Side-chain recognition between a minibinder and Peptidase M15

The starting design is a helical minibinder of 80 residues that rests against its target, Peptidase M15, mainly through its second helix. All structures and changes in binding described here are computed, and none has been checked by experiment.

Target sequence: MRLSKNFTLKELIKSDTAVRKGINNNPNEDHIESLERLCTNILQPVRDHFGKVVSVSSGFRSGELCIAIGSSLNSQHADGQAADFEIFGVSNREVADWIVDNLNFDQCILEYHKPEEPNSGWVHCSYKNDEENRREYLRAFRDANGRTVYQKEYSKTTGPSKEDINNSLMEG

Starting binder sequence: MKTELEKALEEFKEKYRQGDIEGAYFALKSYINEYEIYGGDDFPSDSDGTAKIIEILMKALNNGDFDFVLKLFEEFLKLR

In silico complex, binder last:
């Protein structure tokens, strides 16, 4: 089943971890609709802009797969709303910044990316719908104790928006 | 029995020698990404050694030095 010009359902549900662990990773109809919106609004525009293959490492994750990998059952991957991906020859920062600057998205996370290593980590991006999308840009890294920490991130091209500046001044 | 890192390096070697540069890259990168999430399946006992190897491999991948990755893998096999 084709979800957009360059993306199929098969590649959005593919999981090497599920295969290694013998787990079925099967979406329902609602998950497939969410994956179609994700492909149409995020992955296909990214593919069109960069003109390069988008390597999807993780898309939909069934509840069983989430449990097996220690991921939250509340993960947007479990709803078919998120994908993890990279582009060979394009830094993860550049891909994430372009998404944030040009697309309507729910959450974009620069996962475990080290600035001195352009290809480190990966991009996580989610899409809900035009009304509910948060446009939240984060980076994830491990602190000195090995715990994952999330911080607000800003595009190097456009920087923080007026809303971002106002939110930081109000202190959370 | 082969570790997950060893399986990834074997896939890297096969694909690189076939001229499939992108396939070789993601064979190893997929393992590195999984290590970042979970600390590596089957890999808890030598975390310091593994972390060093992964750092070296990631730097080599970033620089496109795939011949060095093969050399490192062959030296790794000699130490087993």
């Amino acid at each position: 089943m084709r979800l957009s010009k360059n993306f199929t359902l098969k590649e959005l549900i593919k999981s090497d971890t599920a295969v290694r662990k013998g787990i079925n990773n099967n979406p329902n109809e609602d998950h497939i609709e969410s994956l179609e919106r994700l492909c149409t609004n995020i992955l296909q525009p990214v593919r069109d802009h960069f003109g390069k293959v988008v390597s999807v490492s993780s898309g939909f994750r069934s509840g069983e797969l989430c449990i097996a990998i220690g991921s939250s059952l509340n993960s947007q991957h479990a709803d078919g709303q998120a994908a993890d991906f990279e582009i060979f020859g394009v830094s993860n920062r550049e891909v994430a910044d372009w998404i944030v600057d040009n697309l309507n998205f729910d959450q974009c996370i620069l996962e475990y990316h080290k600035p001195e290593e352009p290809n480190s980590g990966w991009v996580h991006c989610s899409y809900k719908n035009d009304e509910e999308n948060r446009r939240e840009y984060l980076r994830a890294f491990r602190d000195a104790n090995g715990r994952t920490v999330y911080q607000k991130e800003y595009s190097k091209t456009t920087g923080p928006s007026k809303e971002d500046i106002n939110n930081s001044l109000m202190e959370g | 029995m082969k570790t997950e890192l060893e399986k990834a390096l074997e896939e890297f070697k096969e694909k690189y020698r076939q001229g499939d540069i992108e396939g070789a890259y993601f064979a190893l990168k997929s393992y590195i990404n999984e290590y970042e999430i979970y600390g590596g399946d089957d890999f808890p006992s030598d975390s310091d050694g593994t972390a060093k190897i992964i750092e070296i491999l990631m730097k080599a991948l970033n620089n496109g030095d795939f011949d060095f990755v093969l050399k490192l893998f062959e030296e790794f096999l000699k130490l087993r």

Along binder helix 2, E22, Y25 and F26 gather around target F88, with F26 also covering target S55 and E86. Binder K29 forms a salt bridge with target E86, and binder N33 a hydrogen bond. Farther along, binder N33, E36 and I37 lie against target W122. At the margins, binder E4 and E34 pair with target R20, binder Y38 rests on target I69, and M58 and N62 of binder helix 3 meet target N119. Each variant mutates the incumbent, the best binder so far, and is compared with it.

K29R/E34A ranks far lower than the starting design. Binder K29 had paired with target E86 and hydrogen-bonded to the backbone of target N119 and G121, while binder E34 had engaged target T17 and R20. Arginine keeps the charge but may fit poorly, and alanine has no polar side chain. The variant cannot be placed reliably on the target, so these explanations remain conjecture.

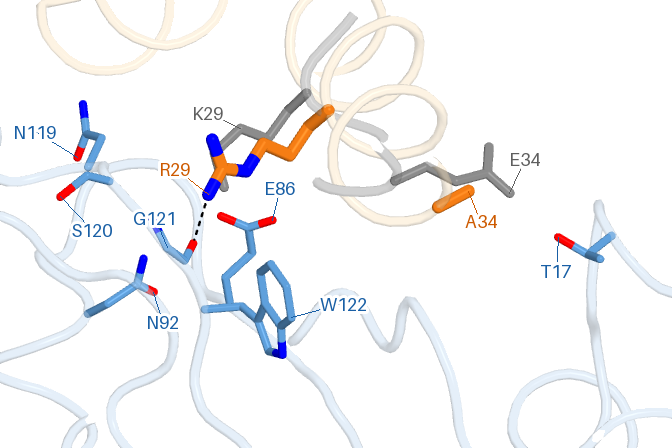
K29R/E34A near target T17, E86, N119 and G121, with old side chains in gray, new ones in orange and target residues in blue. In every panel, a dashed line is a polar contact in that particular model; the text counts only contacts that most of the models share.

E4G/Y38H leaves predicted binding about the same and is not kept. Glycine gives up the salt bridge to target R20, and histidine does not maintain the tyrosine's packing against target I69. Neither contact seems essential in this background.

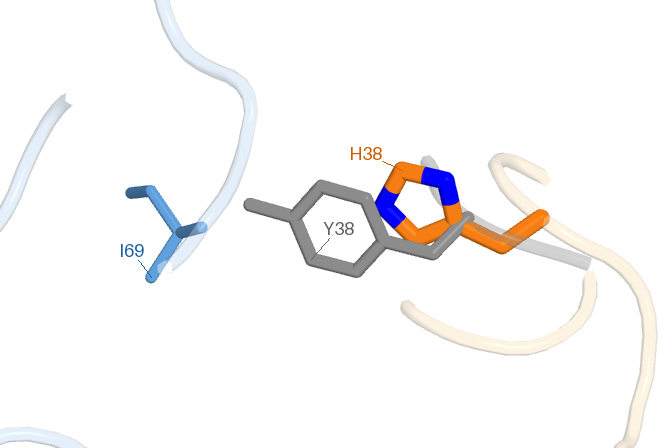
Y38H beside target I69.

N33A/D41S is predicted to weaken binding. Alanine still touches target W122 but cannot hydrogen-bond to target E86, which gains a bond from binder Y25 instead. Binder position 41 has no lasting contact before or after, so the missing asparagine amide is the likelier cause.

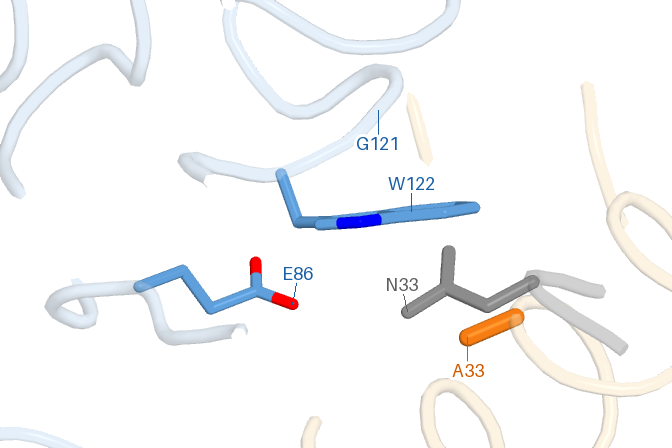
N33A with target E86, G121 and W122.

F26P/E36K/I37T brings a large predicted loss, and no dependable bound arrangement emerges. Proline removes the ring that covered target S55, E86 and F88, and may distort helix 2. Lysine reverses a charge beside target Y112 and R142, while threonine offers target W122 less nonpolar surface than isoleucine. Any of these could contribute.

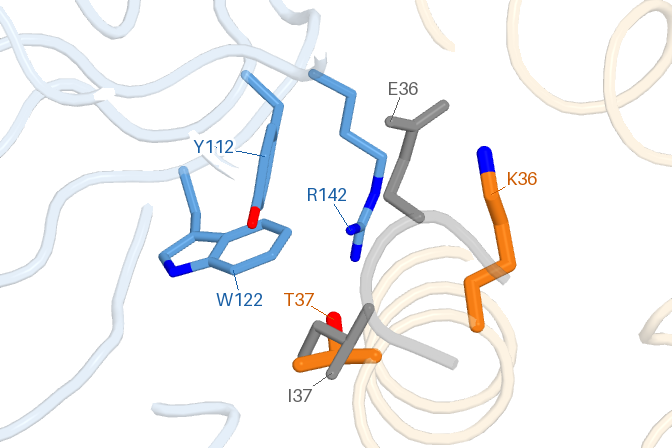
E36K and I37T with target Y112, W122 and R142.

F26L/E34A ranks lower. Leucine reaches target S55 but no longer target E86 or F88, suggesting that a smaller aliphatic group cannot span this surface. Alanine drops the polar links to target T17 and R20. A salt bridge appears between binder D42 and target K21, apparently without making up the difference.

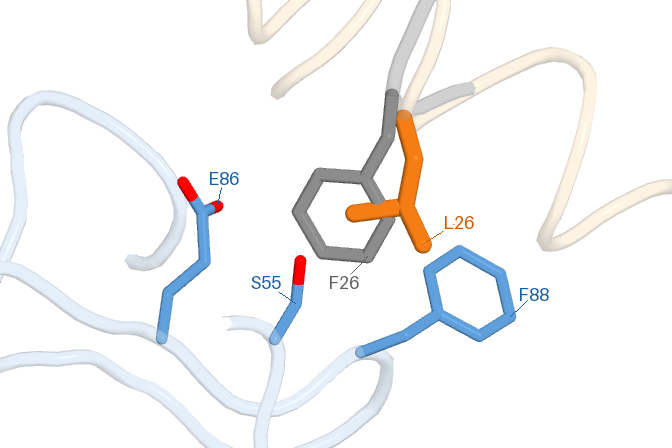
F26L against target S55, E86 and F88.

K7F/I37K is predicted to strengthen binding and becomes the incumbent. Binder K7 had no regular partner, whereas phenylalanine lies against target R20, whose guanidinium group suits an aromatic neighbour. Binder K37 preserves the packing on target W122 and the backbone hydrogen bond to target R142, and its long side chain also reaches target Y112. The added packing may outweigh the costs: binder E34 loses its salt bridge to target R20, and like charges approach where binder K37 nears target R61 and binder E11 nears target D16.

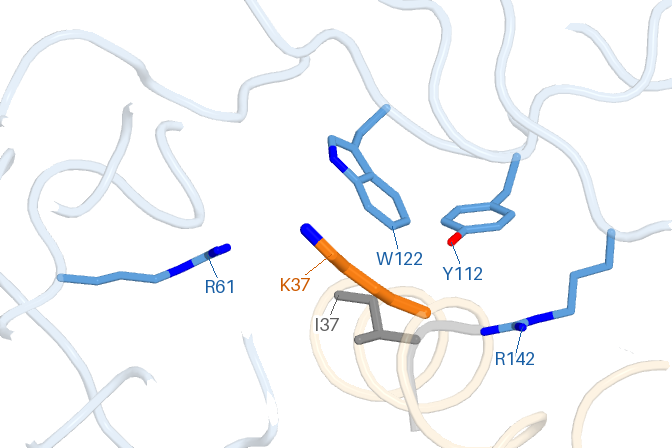
I37K among target R61, Y112, W122 and R142.

For F26S/N62Y, the prediction is a loss. Serine only grazes target S55, abandoning the phenylalanine's broad contact. Tyrosine exchanges a hydrogen bond to target N119 for packing across target E117, N119 and S120, while binder M58 leaves that loop. The missing ring at binder position 26 plausibly dominates and could conceal a benefit from the tyrosine.

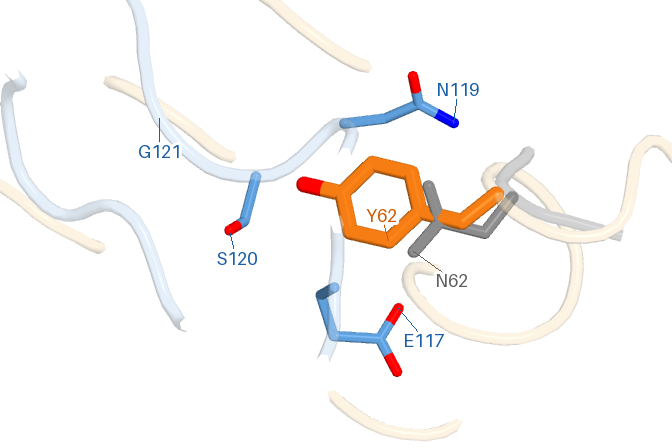
N62Y alongside target E117, N119, S120 and G121.

F7L/K37G ranks below the incumbent. Leucine fails to hold the contact with target R20. Glycine retains the backbone hydrogen bond to target R142 but has no side chain to lay against target Y112 and W122. Both mutations remove packing, which probably explains the result despite a new hydrogen bond from binder Y38 to target R61.

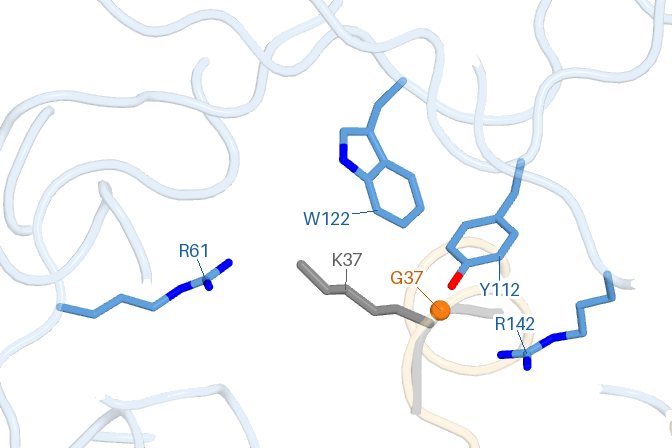
K37G with target R61, Y112, W122 and R142.

F26I/E36A is predicted to weaken binding greatly. Isoleucine, like leucine at this position, keeps target S55 and loses target E86 and F88. Alanine maintains the backbone bond to target R142 but falls short of target Y112. Although binder F66 now meets target F88, thinning the interface at both places on helix 2 appears costly.

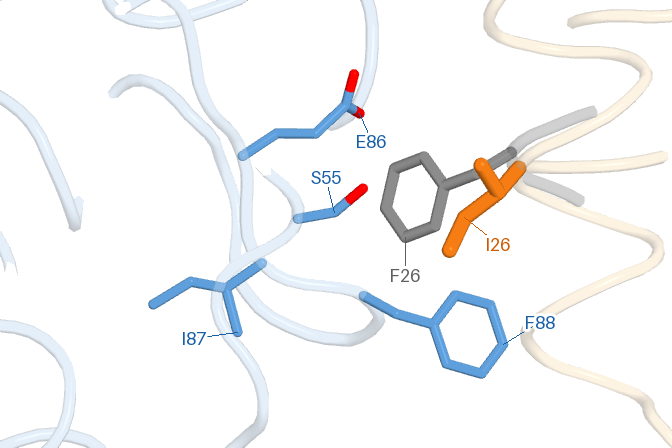
F26I beside target S55, E86, I87 and F88.

T3S/S30D/Y38F ranks about level with the incumbent, which stays in place. Binder position 3 remains without a steady partner. Aspartate replaces a serine that skimmed target S57 and puts negative charge near target E86. Phenylalanine trades the tyrosine's packing on target I69 for glancing contacts with target I69, G70 and R142. These changes look unfavorable, and the contacts do not explain why the ranking holds.

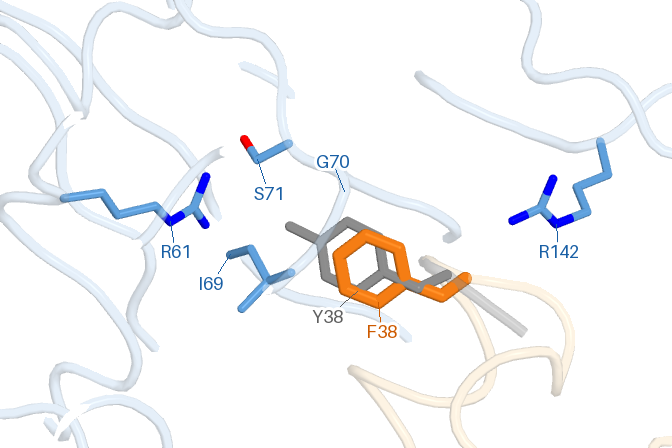
Y38F near target R61, I69, G70, S71 and R142.

E22M/N33H gives a predicted loss. Methionine stays on target F88 and adds target V53. Histidine stays on target W122 but hydrogen-bonds to target S57 and D84 in place of target E86. Other contacts form nearby, while binder K37 leaves target Y112 and binder M58 leaves target N119. The bulkier histidine may shift how the helix sits, though its effect cannot be separated from the methionine's.

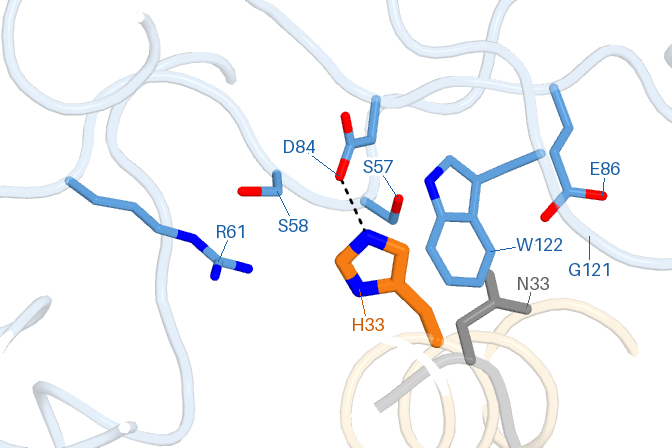
N33H among target S57, D84, E86 and W122.

With E4Q/E22D, the design ranks lower. Neutral glutamine loses the salt bridge and merely brushes target R20, while aspartate still contacts target F88. Binder I21 also reaches target F88, and binder D41 pairs with target R20. Since removing binder E4 was tolerated earlier, the shorter side chain at binder position 22 may matter, but the contacts offer no clear cause.

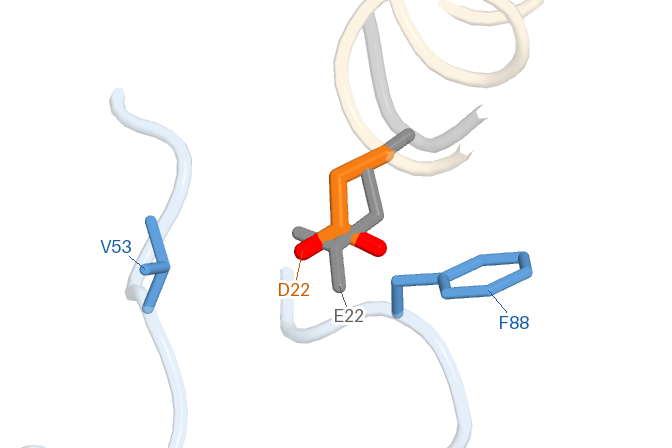
E22D next to target V53 and F88.

Y38F/D41Y/N62I yields a predicted gain, and all three mutations are carried forward. Binder F38 spreads over target R61, I69, G70 and S71. Binder Y41, replacing an unengaged aspartate, rests on target I69 and hydrogen-bonds to its backbone. Binder I62 lies along target E117, N119 and S120, bonding to target N119 through its own backbone, while binder K29 and M58 release that residue. Binder K37 also exchanges its proximity to target R61 for a salt bridge with target E111. Better coverage of both margins and better charge pairing are plausible causes. Y38F brought no evident gain in its earlier combination, so its value may depend on its neighbours.

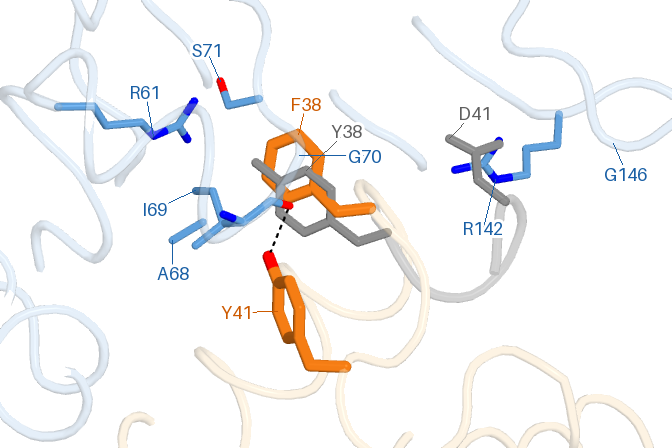
Y38F and D41Y with target R61, I69, G70 and S71.

E4D/G39P/G64L makes no appreciable difference to predicted binding and is set aside. Aspartate preserves the salt bridge to target R20 and packs against it. At previously unengaged loop positions, proline lightly touches target R142 and leucine meets target F88. The contacts alone do not show why this extra packing goes unrewarded.

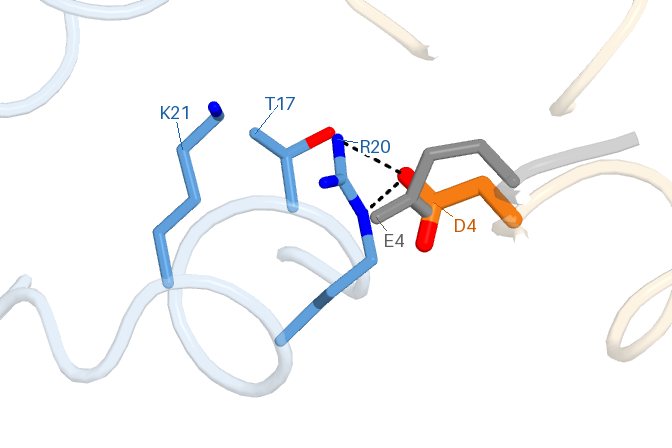
E4D near target T17, R20 and K21.

G39P/G64L ranks higher and becomes the incumbent. Leucine again supplies a nonpolar partner for target F88. Proline only skims target R142, but may help by stiffening a flexible loop. The two cannot be credited separately. Comparison with the preceding variant does suggest that E4D offsets their benefit, even though both acids can pair with target R20.

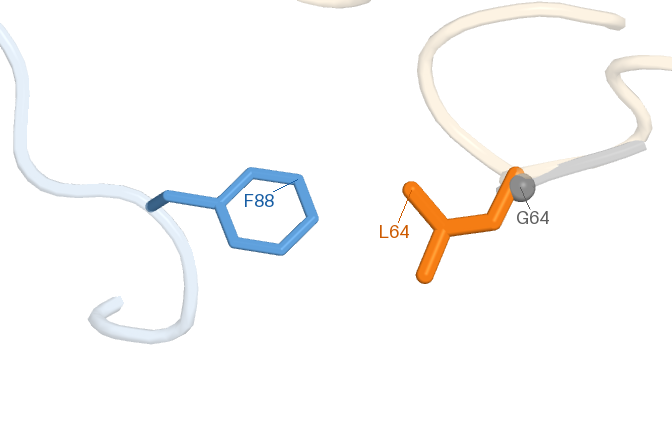
G64L beside target F88.

A large predicted loss follows from S30D/E36Q. Aspartate presses against target S57 and brings like charge near target E86, while glutamine keeps the backbone bond to target R142 but loses target Y112. Binder K37 also leaves target Y112 and E111, pairing with target D84 close to the positive target R61. S30D was tolerated in an earlier combination, so suspicion falls on E36Q or on the pair in this background.

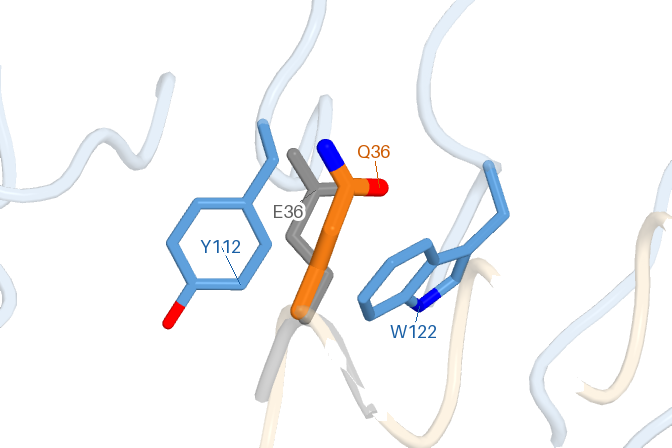
E36Q with target Y112 and W122.

F7L/Y41F is predicted to weaken binding. Leucine again fails to engage target R20. Without the tyrosine hydroxyl, binder residue 41 leaves target I69 and makes only faint contact with target R20, and binder K37 loses its packing on target Y112. The hydroxyl may help orient the ring, although its hydrogen bond to target I69 is no longer evident in the incumbent. Either mutation could be responsible.

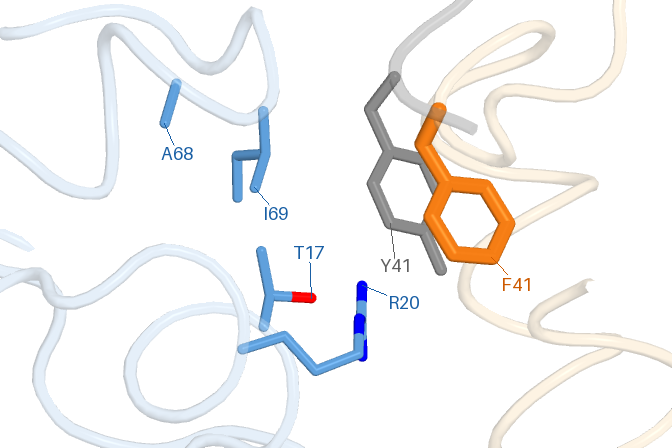
Y41F among target T17, R20, A68 and I69.

The best design overall carries K7F/I37K/Y38F/G39P/D41Y/N62I/G64L. It ranks far higher than the starting design, and its interface is modelled with confidence.

Final binder sequence: MKTELEFALEEFKEKYRQGDIEGAYFALKSYINEYEKFPGYDFPSDSDGTAKIIEILMKALINLDFDFVLKLFEEFLKLR

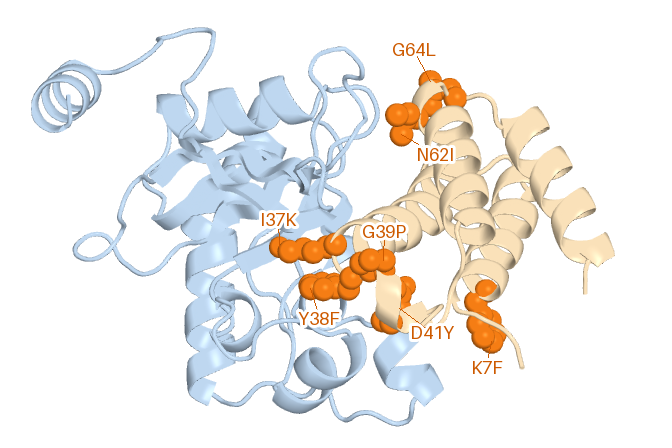
The final complex, with the target in pale blue, the binder in pale orange and side chains that differ from the start as orange spheres.

The predictions favor a binder whose second helix combines broad packing with well-placed polar groups. Binder position 26 suits an aromatic ring spanning target S55, E86 and F88, with binder E22 and Y25 also around target F88. Binder K29 and N33 supply a positive charge and an amide for target E86. The long side chains of binder E36 and K37 reach target Y112 while their backbone holds target R142, and the lysine also serves target W122 and E111.

At the margins, the favored combination places binder E4 and an aromatic F7 on target R20, and the rings of binder F38 and Y41 around target I69. Nonpolar binder I62 and L64 cover target N119 and F88 respectively, with proline at binder position 39 in the loop. Because the mutations come in groups, these individual preferences are inferences. The predictions argue against replacing the rings of binder F7 or F26, altering binder K29, N33 or E36, trimming binder E34 to alanine, or removing the side chain of binder K37. Even conservative exchanges such as K29R, E4D and E36Q deserve caution, since keeping a side chain's charge or its size does not ensure the same fit.